Mutating a nanobody against a DUF7344 domain-containing protein

The target is a DUF7344 domain-containing protein, possibly a single domain of it: MYEGIQGSQQDGHRIDELYEVLAHRRRRFVLYELYERDSHVSVSELVDALFAWEHRAGDEQTTRESIRASLVRSHLPRMERAGIVNYDAEANTVSLAPGESQTKQIRDLAISHARR

The starting nanobody is: QVQLVETGGGLVQPGGSLRLSCAASGFDFREALFGWARQVPGKGLEWVSYILFFGYTVYQDSVKGRFTISRDNAKSTVYLQMNSLKPEDTAVYYCATLGGPYYDEDGNPSWGQGTQVTVSS

Here is the predicted structure of the unmutated complex.
């Protein structure tokens, strides 16, 4: 099994960037939460969900304050730069970014299937 | 216990098409993130495409418009449809997963054993 996969410096820059973004479990968790809610989600809602998840997993040293700091200063900006989310820092809300046309079609089907 | 098994490789002429399949087992397929990577002769591994659990897809620029990644949750299978193949697409293609969004592991995908694609005139 290969470790440390990297794309071509010229042809794979975006896909390598997305790989590194998706390698962090908090960022994967954020994607799942945004999909499940199918709407704009506040940063505070993401903090509460991450806190609950990490505490059920036994990470009792994690605080809401530290989670918020990591989301605002690191995770959400990285996910937005990679084009995966729309992060409105003024409103403190996050949503899944629309993809290319094919990705939009697939996203719309997944959202319709999940129905609230 | 994670298993990924690739099939569908082979020899094809330039301009031809192949469809790769990746059968997955040992985890909750519906929550997993999948990708295809390839080992091009004389180069390292490179990512080709990703598909997220909700269907969002990403492609390396060199394959955009020619390759399509898809998933079939009912069959626990990821596909890579490769059209307009070029000699530079010759590689061993690997299926990979990062697991689901709630998995505790960072960084390292689980890999299949690979399938050879050869594009030759």
């Amino acid at each position: 099994m290969y470790e440390g996969i990297q794309g071509s410096q010229q042809d794979g820059h975006r896909i390598d960037e997305l790989y590194e973004v998706l390698a962090h479990r908090r960022r994967r968790f954020v994607l799942y939460e945004l999909y499940e809610r199918d709407s704009h989600v506040s940063v505070s809602e993401l903090v509460d969900a991450l806190f609950a998840w990490e505490h059920r997993a036994g990470d009792e040293q994690t605080t809401r304050e530290s989670i918020r700091a990591s989301l605002v200063r690191s995770h959400l900006p990285r996910m937005e730069r990679a084009g995966i989310v729309n992060y409105d820092a003024e409103a403190n809300t996050v949503s899944l970014a629309p993809g290319e046309s094919q990705t939009k079609q697939i996203r719309d089907l997944a959202i319709s299937h999940a129905r609230r | 216990q994670v298993q990924l098994v690739e099939t569908g490789g082979g020899l094809v002429q330039p301009g031809g098409s192949l469809r790769l399949s990746c059968a997955a087992s040992g985890f909750d397929f519906r929550e997993a993130l999948f990708g295809w990577a390839r080992q091009v002769p004389g180069k390292g591994l490179e990512w080709v495409s990703y598909i997220l659990f909700f269907g969002y897809t990403v492609y390396q620029d060199s394959v955009k418009g020619r390759f399509t990644i898809s998933r079939d949750n009912a069959k626990s299978t990821v596909y890579l449809q490769m059209n307009s193949l070029k000699p530079e697409d010759t590689a061993v293609y690997y299926c990979a997963t990062l697991g689901g969004p709630y998995y505790d592991e960072d960084g390292n995908p689980s890999w299949g054993q690979g399938t050879q694609v050869t594009v030759s005139s």

All structures and binding outcomes here are predictions, with no experimental affinity measurements behind them.

The first mutant is Y56H+Y103Q. Binder Tyr56, in CDR2, hydrogen-bonds to target Arg14, and binder Tyr103, in CDR3, uses its backbone to bond to target Arg28. Computed binding goes down, so the starting nanobody remains the working design. The mutant cannot be placed reliably, which leaves the cause unclear.

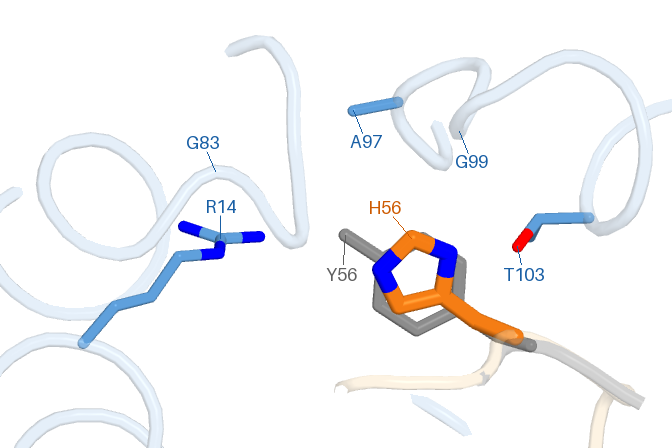
Y56H near target Arg14, Gly83 and Thr103, with the old side chain gray, the new one orange and target residues blue. These views use one predicted model apiece and draw its polar contacts as dashes; the description keeps to bonds found in a majority of the models.

G100V+N108D alters CDR3, where Gly100 grazes target Arg28 and Asn108 has no lasting contact. The pair is predicted to be harmful and is dropped. No dependable binding geometry emerges, though valine may restrict a loop shape that glycine allows.

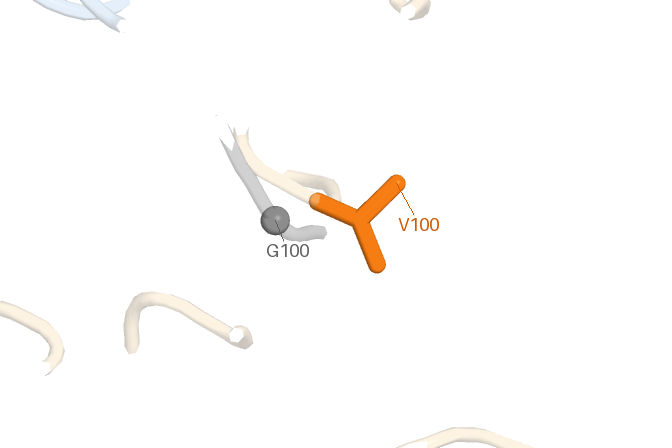
G100V, with no target residue near enough to draw.

In Y103F+G107V, both original CDR3 residues make backbone hydrogen bonds: Tyr103 to target Arg28, and Gly107 to target Tyr19 and Ala23. The change is predicted to be neutral and is not adopted. Both new residues only brush target Arg28, and the valine also brushes Ala23. The contacts do not explain why losing those bonds costs so little.

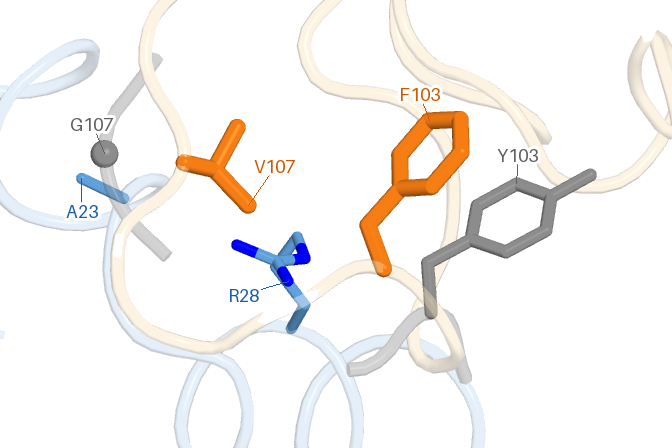
Y103F+G107V beside target Ala23 and Arg28.

F54L+L98T replaces CDR2 Phe54, which rests on target Tyr35 and Leu96, and CDR3 Leu98, which rests on target Tyr19 and Leu22. Computed binding falls sharply, and the mutant is discarded. Its placement is uncertain, but shrinking both hydrophobic side chains plausibly leaves too little surface to bury.

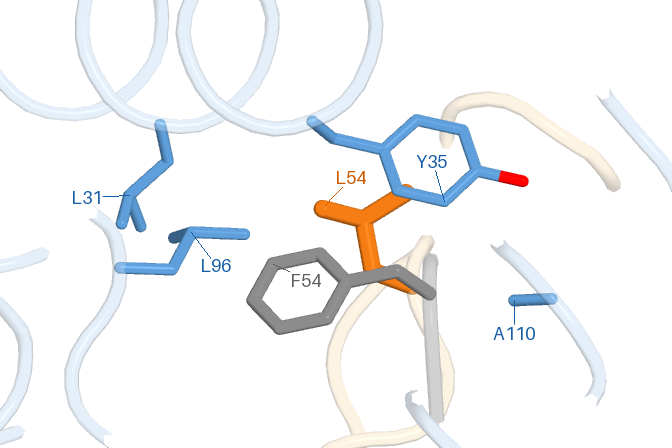
F54L with target Leu31, Tyr35, Leu96 and Ala110.

Next comes L52T+D106N. CDR2 Leu52 lightly touches target Leu22 and Leu31, while CDR3 Asp106 hydrogen-bonds to the backbone of target Arg25. The pair is predicted to be strongly deleterious and is rejected. Without a trustworthy structure, the lost hydrophobic surface and the lost negative charge are both possible causes.

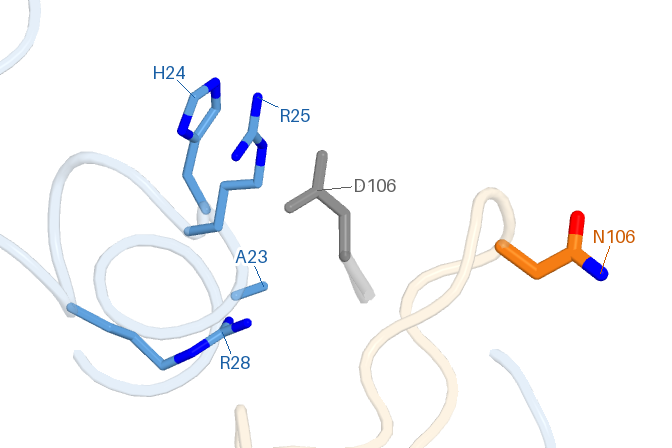
D106N near target Ala23, His24, Arg25 and Arg28.

L52F+F54S enlarges binder Leu52, near target Leu22 and Leu31, and removes the binder ring lying on target Tyr35 and Leu96. This is predicted to destabilize the complex, so the working design stands. No reliable pose results; perhaps a ring at 52 cannot substitute for one at 54.

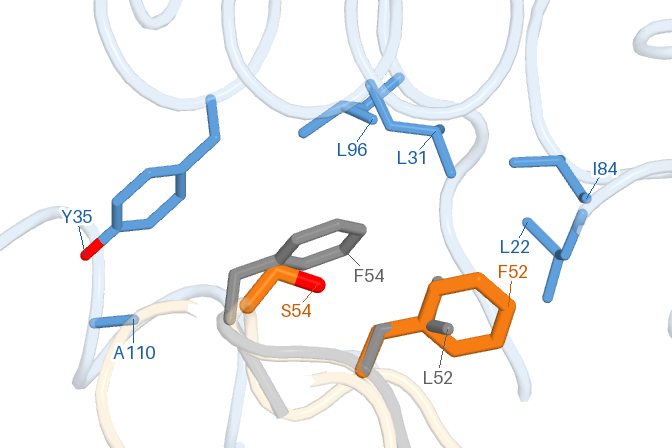
L52F+F54S among target Leu22, Leu31, Tyr35, Ile84 and Leu96.

L98Y changes only the CDR3 leucine that sits against target Tyr19 and Leu22. Computed binding goes up, and this becomes the working design. Binder Tyr98 lies against target Leu22, Ala23 and Arg28, probably because its ring and hydroxyl suit a spot where hydrophobic and polar surfaces meet. Binder Glu31 gains packing and a hydrogen bond with target Tyr32, and binder Tyr50 reaches target Leu22, while binder Pro109 leaves target Tyr19.

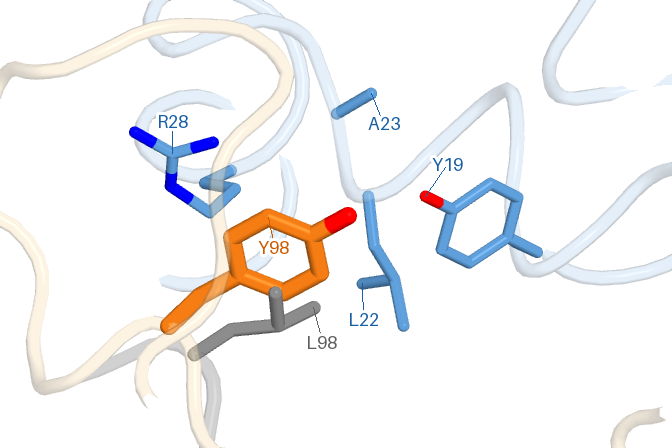
L98Y with target Tyr19, Leu22, Ala23 and Arg28.

Y98E+D104V takes that tyrosine away from target Leu22, Ala23 and Arg28, and replaces CDR3 Asp104, which skims target Arg25. The mutant is predicted to be harmful and is set aside. Binder Glu98 instead contacts and hydrogen-bonds to target Tyr19, and Val104 still skims target Arg25. Contacts with target Tyr32, Ile84 and Leu96 are lost elsewhere. A charged side chain probably compensates poorly for the ring.

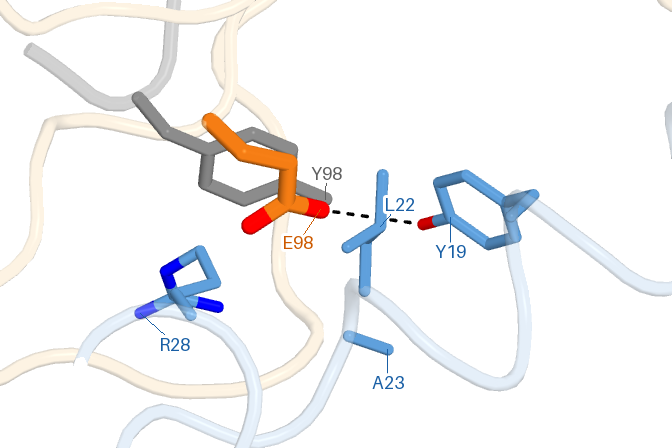
Y98E with target Tyr19, Leu22, Ala23 and Arg28.

L33F+P101Y puts aromatics in place of CDR1 Leu33, which contacts target Leu22 and Arg28, and CDR3 Pro101, which contacts target Tyr32. Together they are predicted to stabilize the complex, and both are kept. The pose shifts: binder Phe33 adds target Leu31, binder Tyr101 adds target Arg28, and binder Glu31 loses its hydrogen bond. The larger rings likely cover the target's helices better, though their contributions cannot be separated.

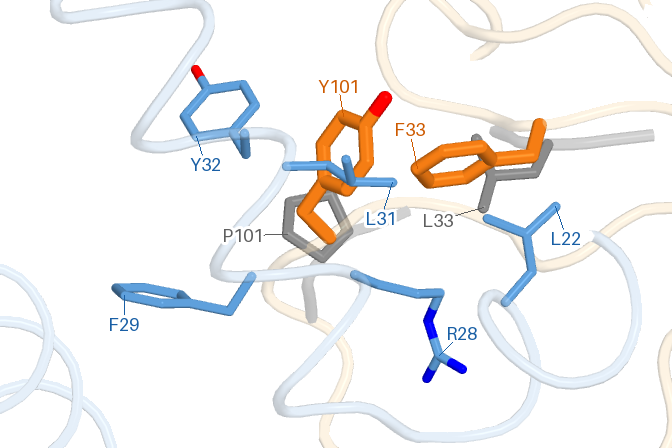
L33F+P101Y with target Leu22, Arg28, Phe29, Leu31 and Tyr32.

F54L now appears alone, replacing the binder ring on target Tyr35 and Leu96. Computed binding drops steeply, so Phe54 stays. The mutant has no convincing placement. Since leucine is also hydrophobic, the size or flat face of the ring seems to matter.

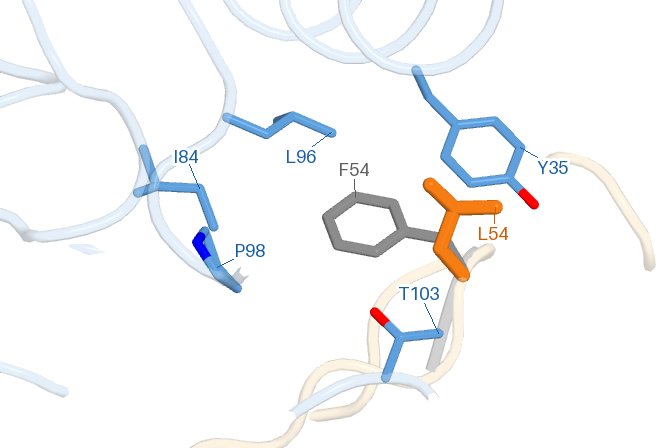
F54L near target Tyr35, Ile84, Leu96, Pro98 and Thr103.

A32G+Y50F trims CDR1 Ala32, which has no persistent contact, and CDR2 Tyr50, which nestles among target Ile15, Leu18, Tyr19 and Leu22. The pair is predicted to be highly beneficial and joins the working design. Binder Phe50 keeps the same neighbors, and Gly32 stays out of contact. Binder Asp106 gains target His24, while binder Leu52 loses target Leu22. Removing a hydroxyl from a hydrophobic patch may help, as may a more flexible CDR1; neither is tested alone.

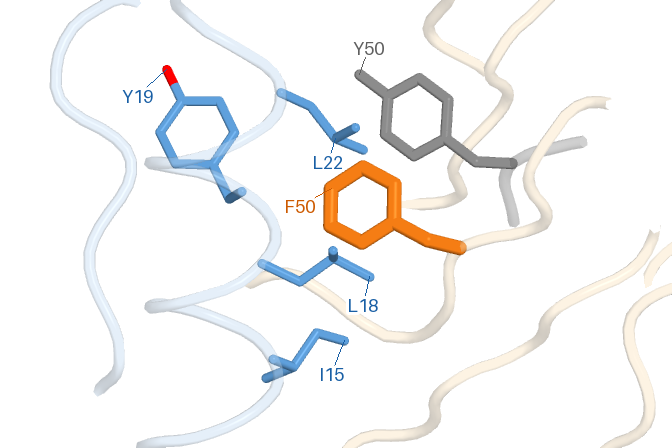
Y50F among target Ile15, Leu18, Tyr19 and Leu22.

Y98L+Y101P restores two starting residues. Binder Tyr98 currently touches target Leu22, Ala23 and Arg28, and binder Tyr101 touches target Phe29, Tyr32 and Trp53. The reversal is predicted to be deleterious, so the tyrosines remain. The leucine returns to target Tyr19 and Leu22, the proline misses Trp53, and binder Glu105 loses its backbone bond to target Arg28. Shorter reach is a likely cause, even though binder Tyr102 picks up the tryptophan.

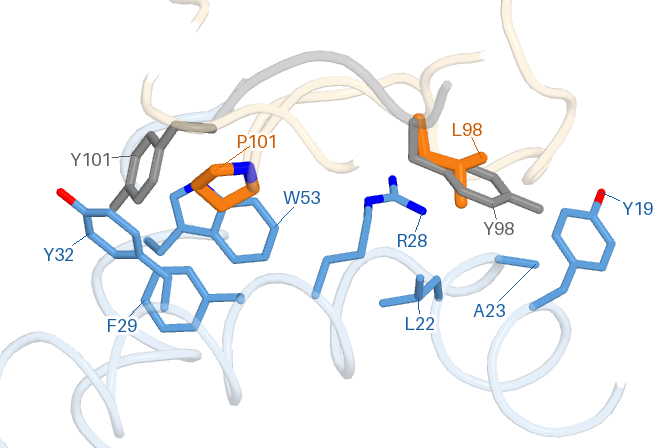
Y98L+Y101P with target Tyr19, Leu22, Ala23, Arg28, Phe29, Tyr32 and Trp53.

G100L adds a side chain to binder Gly100, which now grazes target Tyr32. Computed binding goes down, and glycine is retained. The leucine finds no steady partner. Despite gains around target Tyr19 and Leu22, binder Glu31, Tyr101 and Tyr103 lose contacts with target Tyr32, Trp53 and Arg28, respectively, suggesting that the bulk distorts CDR3.

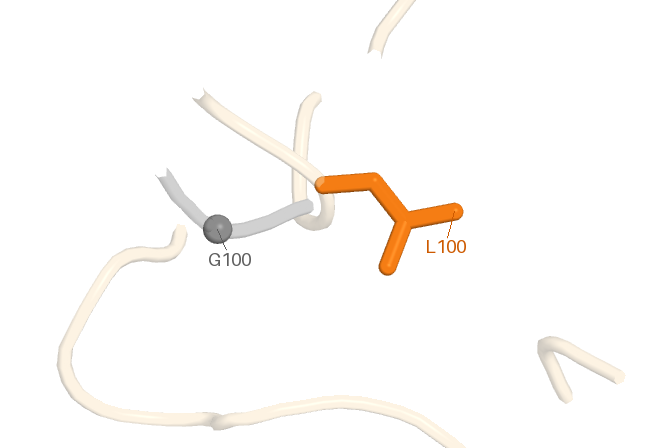
G100L, with no target residue within drawing range.

Y101P+N108R removes the binder ring on target Phe29, Tyr32 and Trp53 and lengthens binder Asn108, which lacks a stable partner. This is predicted to destabilize the complex and is not kept. The arginine reaches target Tyr2, but the proline holds only Tyr32, and binder Glu105 and Asp106 lose hydrogen bonds. The new contact apparently cannot offset a looser CDR3.

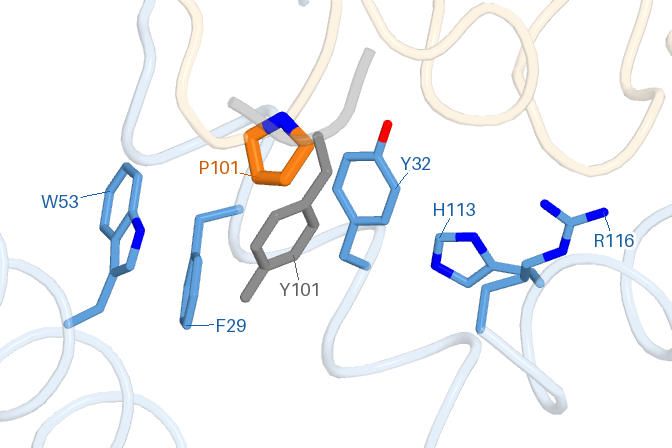
Y101P near target Phe29, Tyr32, Trp53, His113 and Arg116.

G100D places a charge at the binder glycine that brushes target Tyr32. The mutation is predicted to be harmful and is dropped. The aspartate makes no lasting contact. Binder Thr57 gains a hydrogen bond to target Gln102, but binder Tyr103 and Glu105 lose their backbone bonds to target Arg28. With leucine and aspartate faring alike, the loop probably needs glycine's small size or flexibility.

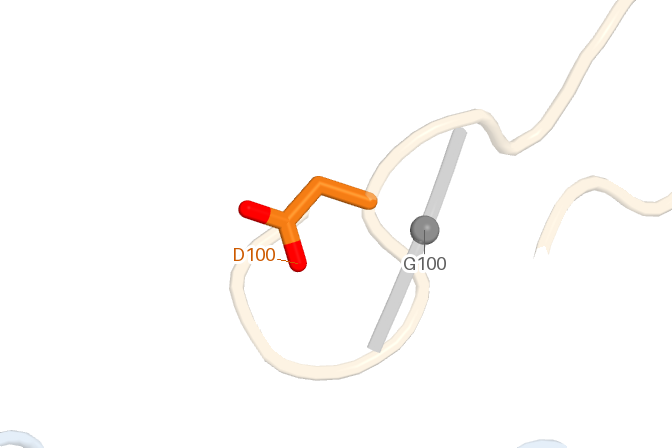
G100D, with no target residue close enough to show.

Y56V+Y98W shrinks binder Tyr56, now on target Ile84, and enlarges binder Tyr98, on target Leu22, Ala23 and Arg28. Computed binding declines, leaving the working design unchanged. The valine scarcely reaches target Ile84, the tryptophan trades Ala23 for Tyr19, and binder Asp106 leaves target His24. Either thinner packing at 56 or excess bulk at 98 could be responsible.

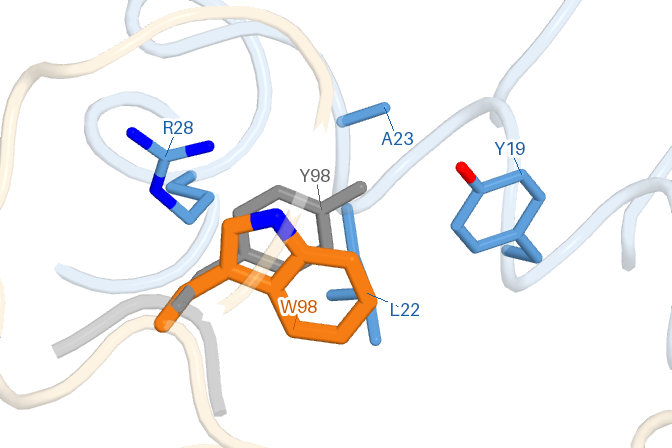
Y98W with target Tyr19, Leu22, Ala23 and Arg28.

L52F by itself enlarges the CDR2 leucine now resting on target Ile84. It is predicted to be harmless, with no clear gain, and is not carried forward. The ring adds target Leu22 and Leu31, and binder Asp104 forms a salt bridge with target Arg56. Binder Glu31 and Phe50 lose packing on target Tyr32 and Leu18, respectively, so gains and losses may cancel.

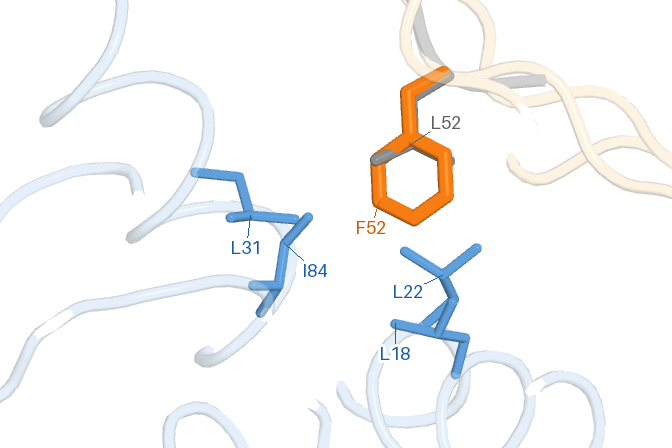
L52F among target Leu18, Leu22, Leu31 and Ile84.

F53Y+Y101V changes CDR2 Phe53, against target Leu31, Tyr32 and Tyr35, and binder Tyr101, against target Phe29, Tyr32 and Trp53. The pair is predicted to be very harmful and is rejected. The pose moves, with the new tyrosine losing target Leu31 and the valine losing Trp53. A poorly accommodated hydroxyl, the shorter side chain at 101, or both may explain this.

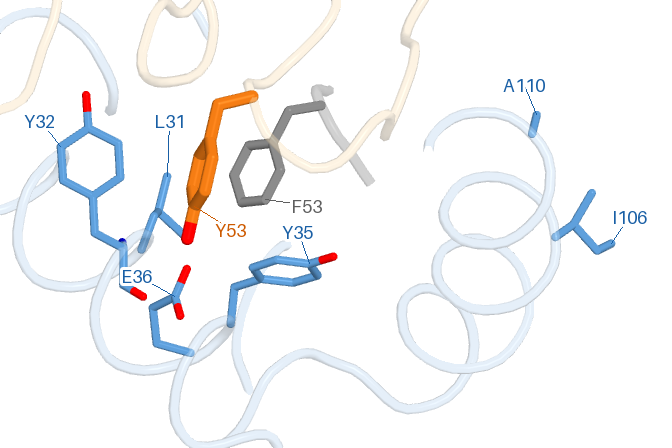
F53Y near target Leu31, Tyr32, Tyr35, Glu36, Ile106 and Ala110.

The best design overall carries A32G+L33F+Y50F+L98Y+P101Y. Its interface is modelled with confidence, and its computed binding is far better than at the start. Its sequence is: QVQLVETGGGLVQPGGSLRLSCAASGFDFREGFFGWARQVPGKGLEWVSFILFFGYTVYQDSVKGRFTISRDNAKSTVYLQMNSLKPEDTAVYYCATYGGYYYDEDGNPSWGQGTQVTVSS

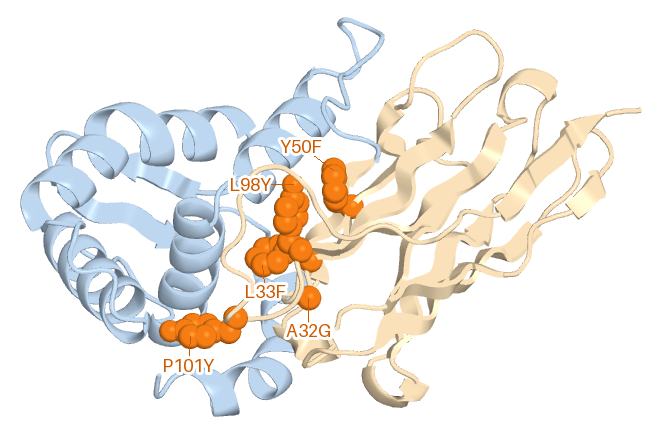
The final complex, with the target pale blue, the binder pale orange and side chains that differ from the start as orange spheres.

Against this target, the predictions favor broad aromatic coverage of its helices. Binder Trp47, Phe50 and Val58 supply hydrophobic side chains for the patch around target Ile15, Leu18 and Tyr19. Binder Phe33, Phe53 and Phe54 cover target Leu22, Leu31, Tyr32 and Tyr35. Tyrosine is favored at binder position 98, spanning target Leu22 to Arg28, and at 101, reaching target Phe29 and Trp53. CDR3 adds polar contacts, with backbone bonds to target Ala23 and Arg28 and a salt bridge from its Asp106 to target Arg25.

The predictions argue most directly against removing the ring at binder position 54 or adding a side chain at Gly100. Paired mutations also caution against an acid at 98 or a small residue at 101. Extra contacts alone, as with L52F, need not raise computed binding.